# Mutating a minibinder against an Enterocloster DUF6262 family protein

Target, a DUF6262 family protein from Enterocloster (possibly one domain of it): MKKYDHMVELNRQSSKEKITRAITAIADMEQKAEKISVAELVLRTELSRAFFYKNEEVRVALDAAMRRQQGMRFVSPRKVILDAAMDQELSLKDRKIKKLEEQVKTLSTQNEKLQKAINRKELAFIKSL

Starting binder: SNDDDGDGPLSGEQLVIFALEALAAAQADAARGDYMPFLVEHRIEALRDILSNEDGEFTLSPEERRIVEAALAAIEAIRRANQ

Predicted structure:
């Protein structure tokens, strides 16, 4: 009973967080005079396209924001497209960089261990002379 | 009934409802004399995104696809009539 209510509340909090991320991103794009699009919102929020089409509160906010953008001048469409493509590329590269940094850290630690082992063997050989 | 994870794929029925709501909204704006070209373009882009199904998230039956296509064509006709 109370466990069930707790799980329901956790699900509502997760949904609220996703909605807040979406609405914040919409507001941020509008503040920057950027043409709002679902493709760009997906990139910025890491939410799915289905979320933007499915969630009623987000759809209402999106519709209202686009109505406010009617007749406004935007940042150059070419620049917006380039920035969106660059942000997607940067996000993918950031994930790859994090993976490579972990590998470098692991290999660096192994290299230090091997170097110390070599140094010990070299020292031991010299002393045996 | 519907599982509301928020990030799950939309059913074909939900996609049809979405498309028909987009058309109804575009028609309502046009009927008020409030043609909204940027919002109309957004609705067109959304329906084209669904039909292209680039990421496989938008599974439609043949009948559902025809309905979404018809809604898209109707919104495109509104755009043409107001340009």
């Amino acid at each position: 009973m109370k466990k069930y209510d707790h799980m329901v509340e956790l699900n509502r909090q997760s949904s609220k967080e996703k909605i807040t991320r979406a609405i914040t991103a919409i507001a941020d794009m509008e503040q920057k005079a950027e043409k709002i699009s679902v493709a760009e919102l997906v990139l910025r929020t890491e939410l799915s396209r289905a979320f933007f089409y499915k969630n009623e509160e987000v759809r209402v906010a999106l519709d209202a924001a686009m109505r406010r953008q009617q007749g406004m001048r935007f940042v150059s469409p070419r620049k917006v497209i380039l920035d969106a493509a660059m942000d997607q590329e940067l996000s993918l590269k950031d994930r790859k960089i994090k993976k490579l940094e972990e590998q470098v850290k692991t290999l660096s630690t192994q290299n230090e261990k091997l170097q110390k082992a070599i140094n010990r063997k070299e020292l031991a050989f010299i002393k045996s002379l | 009934s519907n599982d509301d994870d928020g990030d799950g794929p939309l059913s074909g029925e939900q996609l049809v409802i979405f498309a028909l709501e987009a058309l109804a909204a575009a028609q309502a704006d046009a009927a008020r004399g409030d043609y909204m070209p940027f919002l109309v373009e957004h609705r067109i882009e959304a329906l084209r995104d669904i039909l292209s199904n680039e990421d496989g998230e938008f599974t439609l039956s043949p009948e559902e696809r025809r309905i979404v296509e018809a809604a898209l064509a109707a919104i495109e006709a509104i755009r043409r009539a107001n340009q």

All structures and binding effects here are computed rather than measured.

## Mutant 1

Tell me if Q14R/P37Y in the binder compromises binding.

Result: No, predicted binding is about the same. In helix 1, R14 only grazes target K54, as glutamine did. In helix 2, Y37 keeps proline's contact with target Q70 and adds backbone-mediated hydrogen bonds to Q70 and G71. Binder Y35 also bonds to Q70, yet these additions bring no clear gain. The starting binder remains the parent sequence, the best design so far and the one that receives the next mutations.

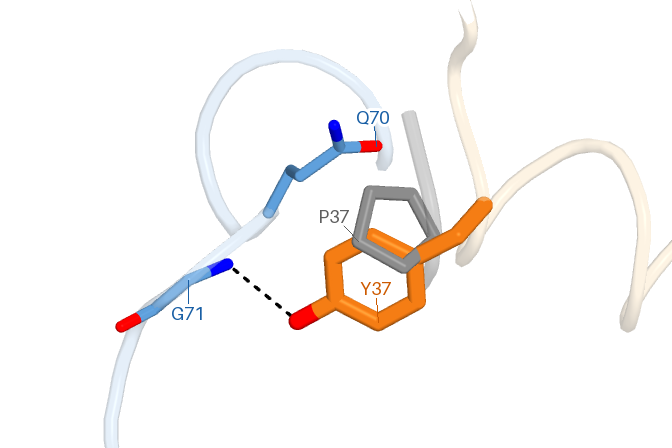
P37Y beside target Q70 and G71, with the old side chain gray, the new one orange and target residues blue. These views use one predicted model apiece and draw its polar contacts as dashes; the text goes by what most predictions agree on, which may be fewer bonds.

## Mutant 2

Quick question: does P9E/R43Y make the binder bind the target better?

Result: Yes, predicted binding goes up. R43, in helix 2, formed a salt bridge with target D63 but sat near the positive target R67. Tyrosine rests against D63 and hydrogen-bonds to it, plausibly keeping a partner while removing repulsion. In helix 1, E9 loses proline's faint contact with target A50, and Q14 settles against target K54. Neither mutation is tested alone, and both enter the parent sequence.

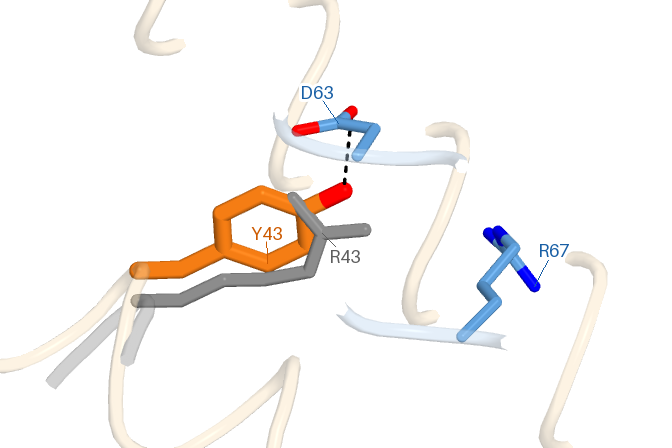
R43Y beside target D63 and R67.

## Mutant 3

Is D29A/F58R worth synthesizing if my goal is tighter predicted binding?

Result: No, it is predicted to bind far worse, and no reliable complex emerges. Alanine cannot make the salt bridge from D29, in helix 1, to target R67. Loop residue F58 lay against target R49, A50 and Y53, and arginine would put a positive charge beside R49. Either could be costly.

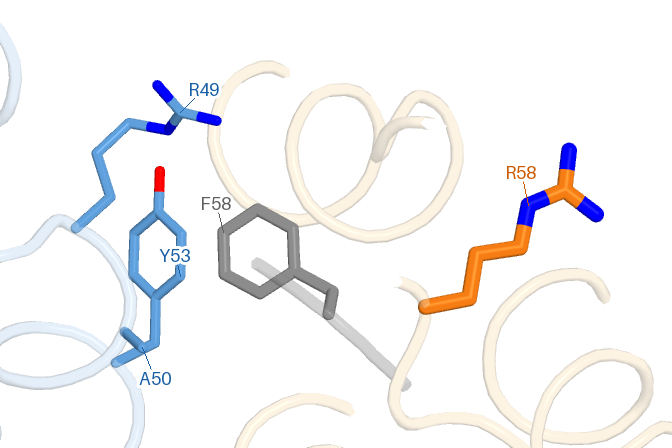
F58R overlaid on the parent's pose, with target R49, A50 and Y53.

## Mutant 4

Is G8D/F38N/R48E likely to strengthen binding?

Result: No, it is predicted to weaken it. F38, in helix 2, touched target K35, M66, Q69 and F74 and made a backbone hydrogen bond to Q70. The smaller asparagine has only a hydrogen bond to the M66 backbone. D8 newly brushes target S48 and A50, while binder position 48 makes no lasting contact either way. The whole binder also shifts, so the cause is hard to assign.

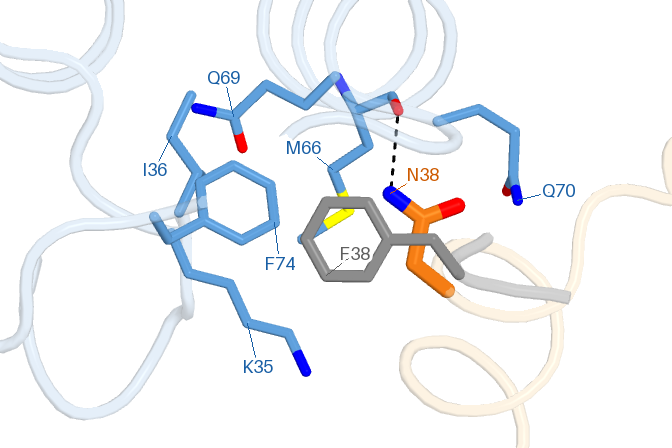
F38N among target K35, M66, Q69, Q70 and F74.

## Mutant 5

Tell me if E21P/F58V compromises binding.

Result: Yes, predicted binding is severely compromised. Proline removes E21's salt bridge to target R59 and may distort helix 1. Valine seems too short to replace the F58 ring, and loses hold of target R49, A50 and Y53. Binder D49 gains contact with Y53, but the parent sequence stays well ahead.

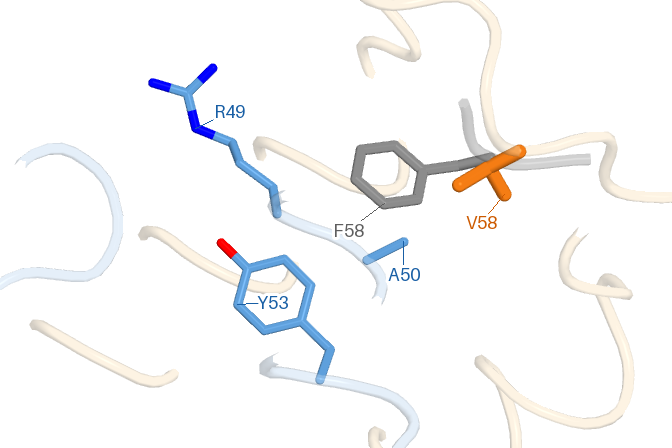
F58V near target R49, A50 and Y53.

## Mutant 6

Does D29Q/P37S/E57W make the binder bind the target better?

Result: No, predicted binding is far worse, with no dependable placement of the binder. Glutamine lacks the charge that paired D29 with target R67, and serine replaces the proline ring that met target Q70. Loop residue E57 only skimmed target S48, R49 and A50, where tryptophan may be too bulky.

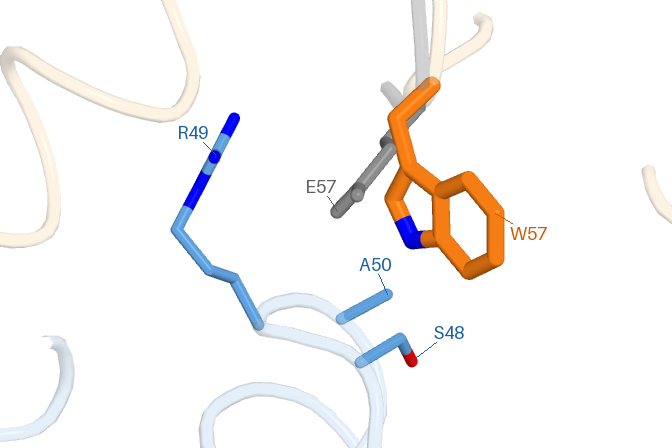
E57W overlaid on the parent's pose, with target S48, R49 and A50.

## Mutant 7

Is R32H/E57G worth synthesizing, going by predicted binding?

Result: No, it is expected to bind much worse. Histidine removes a like-charge pairing between R32, in helix 1, and target R67, while glycine gives up E57's light contacts. These changes hardly explain the drop, but other contacts go too: Q14 with target K54, Y43's packing against target D63, and F58 with target R49. A more flexible loop might contribute.

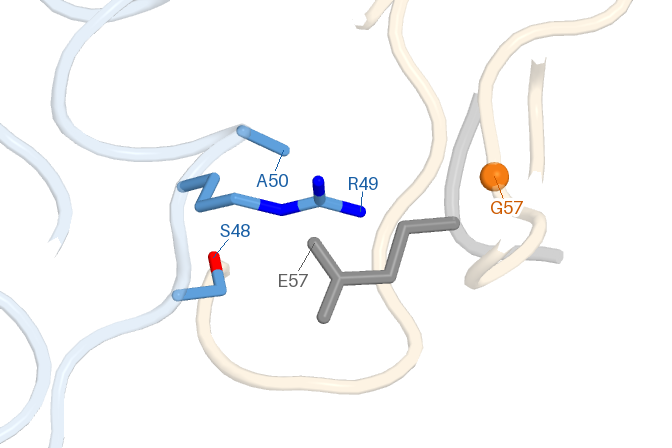
E57G near target S48, R49 and A50.

## Mutant 8

Is P37L/H42L likely to strengthen binding?

Result: No, it is predicted to weaken it greatly, and the modelled complex is unreliable. In helix 2, P37 rested on target Q70 and H42 on target M66. Leucine would normally suit a methionine neighbor, so the contacts offer no clear explanation. The flat histidine ring may simply fit better.

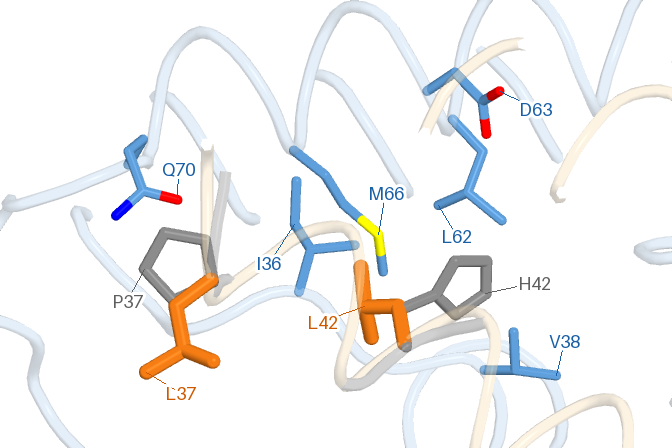
H42L and P37L overlaid on the parent's pose, with target V38, L62, M66 and Q70.

## Mutant 9

Tell me if E9G/S11D/F38Q compromises binding.

Result: It doesn't; it is predicted to strengthen it. S11, in helix 1, scarcely reached target K54, whereas aspartate lies against it and forms a salt bridge, a plausible source of the gain. Q38 gives up phenylalanine's broad contacts but sits against target Q70 and keeps the backbone hydrogen bond. Position 9 stays out of contact. Elsewhere, D49 gains packing with target Y53 and P37 loses it with Q70. All three mutations join the parent sequence.

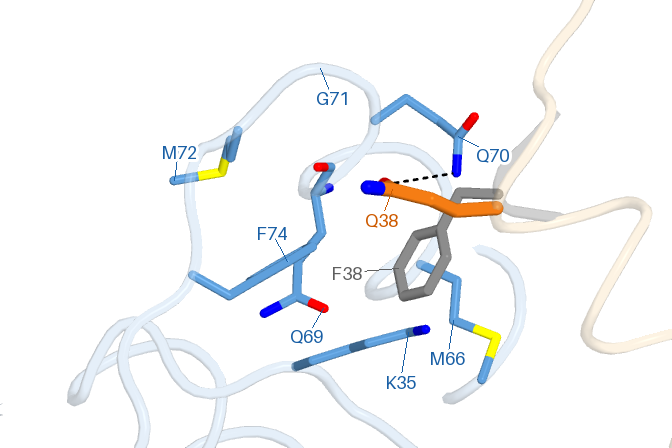
F38Q among target K35, M66, Q69, Q70 and F74.

## Mutant 10

Does A25L/R32I/D55A make the binder bind the target better?

Result: No, predicted binding falls sharply. In helix 1, L25 only brushes target D63 and R67, little more than alanine managed, and I32 makes no lasting contact. The clearest loss is the salt bridge from loop residue D55 to target R49, which may outweigh any relief of R32's repulsion.

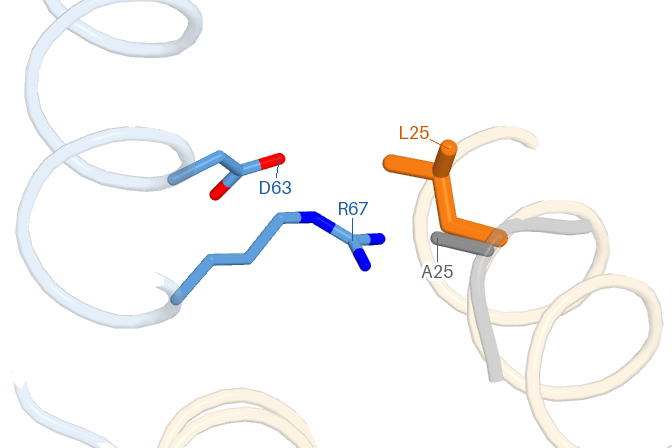
A25L beside target D63 and R67.

## Mutant 11

Is D4N/A46F worth synthesizing if I want tighter predicted binding?

Result: No, it is expected to bind far worse, and its position on the target is uncertain. D4, in the N-terminal loop, only grazed target F51. A46, in helix 2, sat directly against target Y53, where there may be no room for a phenyl ring.

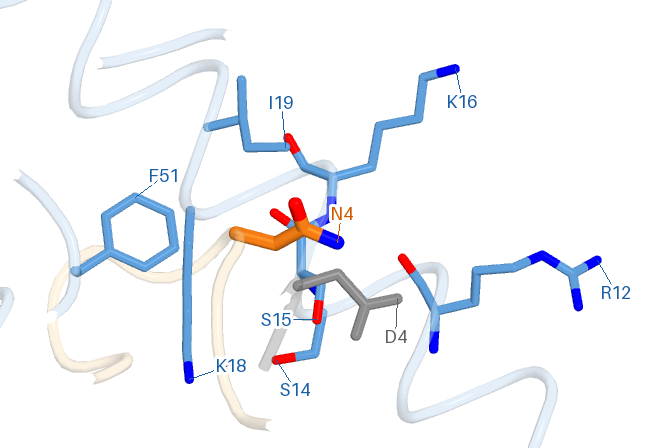
D4N overlaid on the parent's pose, with target residues including K18 and F51.

## Mutant 12

Is R32Q/L39H likely to strengthen binding?

Result: No, it is expected to weaken it severely, and no trustworthy complex forms in the prediction. L39, in helix 2, nestled among target D63, M66 and R67, and a polar, rigid histidine may fill that space poorly. Glutamine removes R32's charge near R67, but any benefit is hidden.

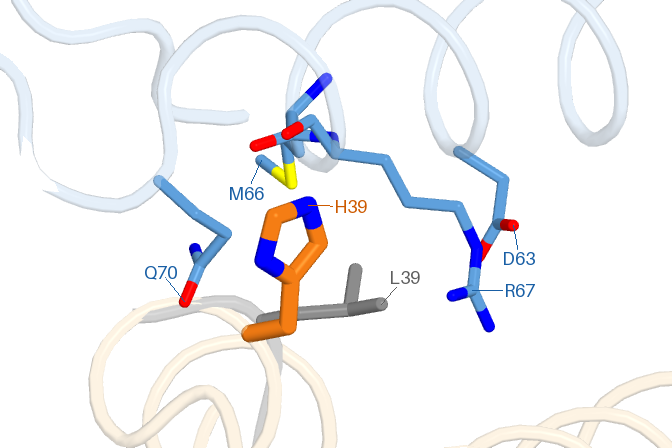
L39H overlaid on the parent's pose, with target D63, M66, R67 and Q70.

## Mutant 13

Tell me if E21R/F58A compromises binding.

Result: Yes, predicted binding is much weaker. R21 finds a salt bridge with target E56, but turns the attraction to target R59 into a like-charge encounter. A58 retains only a faint touch on target A50, leaving R49 and Y53 without the aromatic ring. Both changes plausibly hurt.

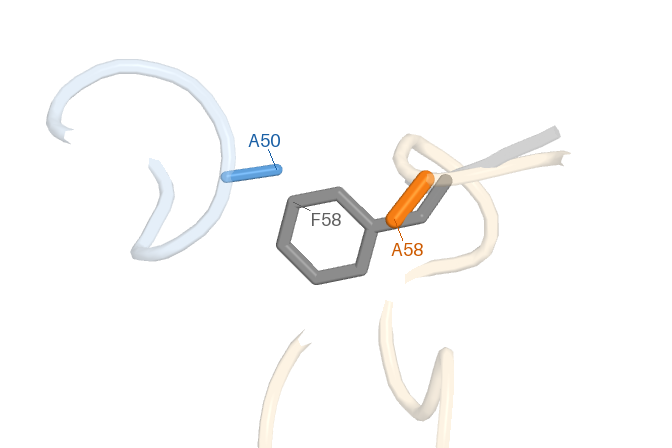
F58A near target A50, with the old binder overlaid on the new pose.

## Mutant 14

Does I17K/A46F make the binder bind the target better?

Result: No, predicted binding is far worse, with no convincing docked arrangement. I17, in helix 1, lightly touched target R59, which could repel lysine. A46F has now appeared in two mutants predicted to be much weaker, which supports crowding at target Y53 without isolating it.

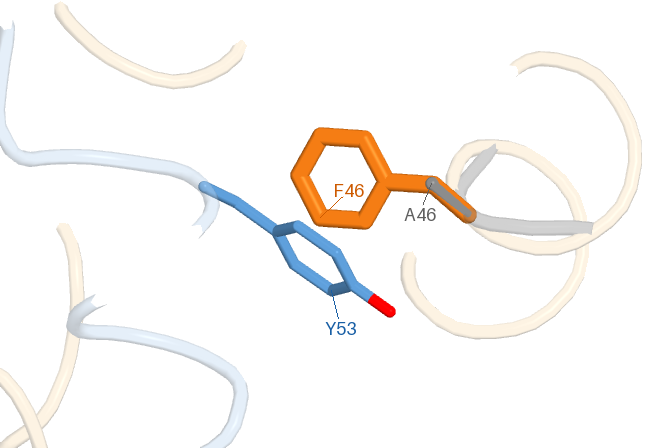
A46F overlaid on the parent's pose, with target Y53.

## Mutant 15

Is D4E/M36F worth synthesizing for a gain in predicted binding?

Result: Probably not; predicted binding looks about unchanged. E4 loses a marginal contact with target F51. In the loop between the helices, F36 keeps methionine's contact with target Q70 and also reaches target R67. P37 regains Q70 while Q38 loses its backbone hydrogen bond there, so gains and losses may cancel. The parent sequence stays.

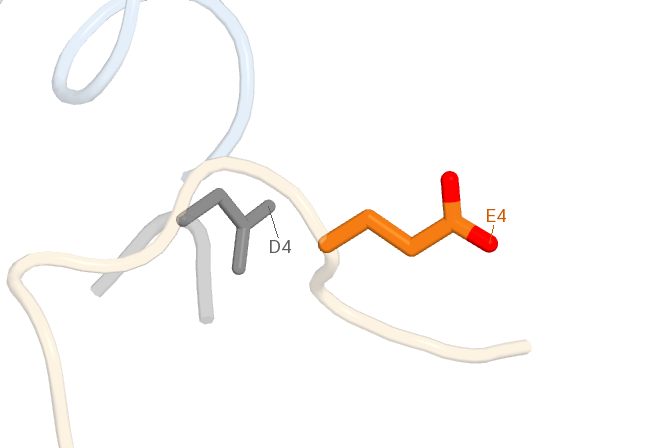
D4E with the old binder overlaid on the new pose, and no target residue close enough to draw.

## Mutant 16

Is L10D/Q38N likely to strengthen binding?

Result: Yes, it is predicted to. The shorter N38 still rests against target Q70 but hydrogen-bonds to the target M66 backbone instead, and P37 regains its contact with Q70. Position 10, in helix 1, has no lasting contact before or after, though its new charge could matter. N38 also appeared in mutant 4, which was predicted to bind worse, so its value may depend on the accompanying mutations. Both changes enter the parent sequence.

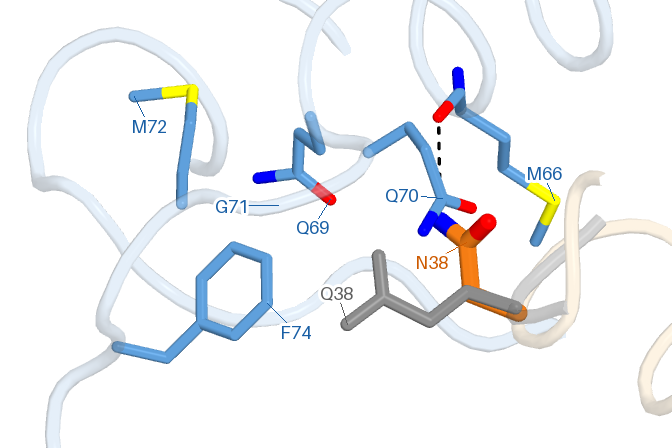
Q38N among target M66, Q69, Q70 and F74.

## Mutant 17

Tell me if R32K/A46P compromises binding.

Result: Yes, predicted binding is badly compromised, and the binder cannot be placed reliably. Lysine keeps the positive charge that R32 held near target R67. Proline at 46 removes a backbone hydrogen-bond donor within helix 2 and may kink it just where it meets target Y53.

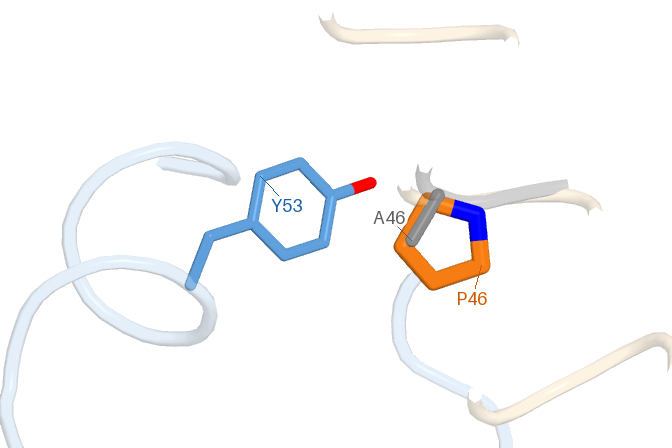
A46P overlaid on the parent's pose, with target Y53.

## The best design and what the target wants

Mutant 16 is the best overall. It carries P9G/L10D/S11D/F38N/R43Y and is predicted to bind far better than the start, with a confidently modelled interface.

Final binder: SNDDDGDGGDDGEQLVIFALEALAAAQADAARGDYMPNLVEHYIEALRDILSNEDGEFTLSPEERRIVEAALAAIEAIRRANQ

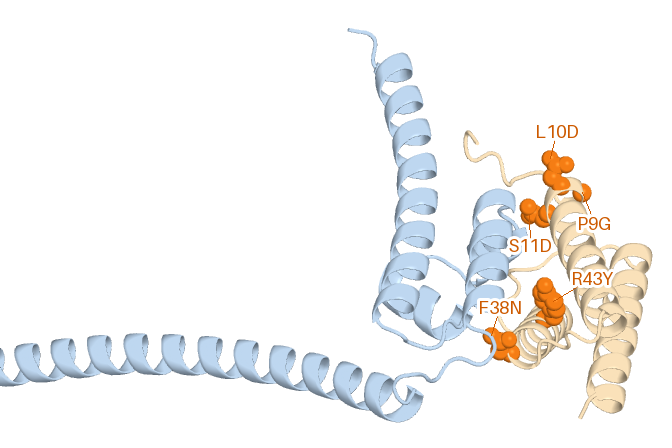
The final complex, with the target pale blue, the binder pale orange and side chains changed from the start as orange spheres.

The predictions favor acidic binder residues facing the target's positive ones: D11 with K54, E21 with R59, D29 with R67, and D49 and D55 with R49. Binder Q14 and L15 add packing against K54.

Around target Y53, they favor hydrophobic F18 and I50, a small A46, an aromatic F58 and a hydrogen bond from D49. Along the target's D63 to Q70 stretch, they favor L39 and H42 against M66, and a neutral hydrogen-bonding Y43 at D63. Binder M36, P37 and a small polar N38 meet Q70, although aromatics at 36 or 37 appear tolerated.

Because mutations always came in groups, each preference is an inference. The predictions argue against removing those acidic partners, replacing F58, putting bulk at 46, or introducing proline at 21 or 46. They also give no support to replacing R32: despite its like-charge neighbor, target R67, every mutant that changed it is predicted to bind far worse.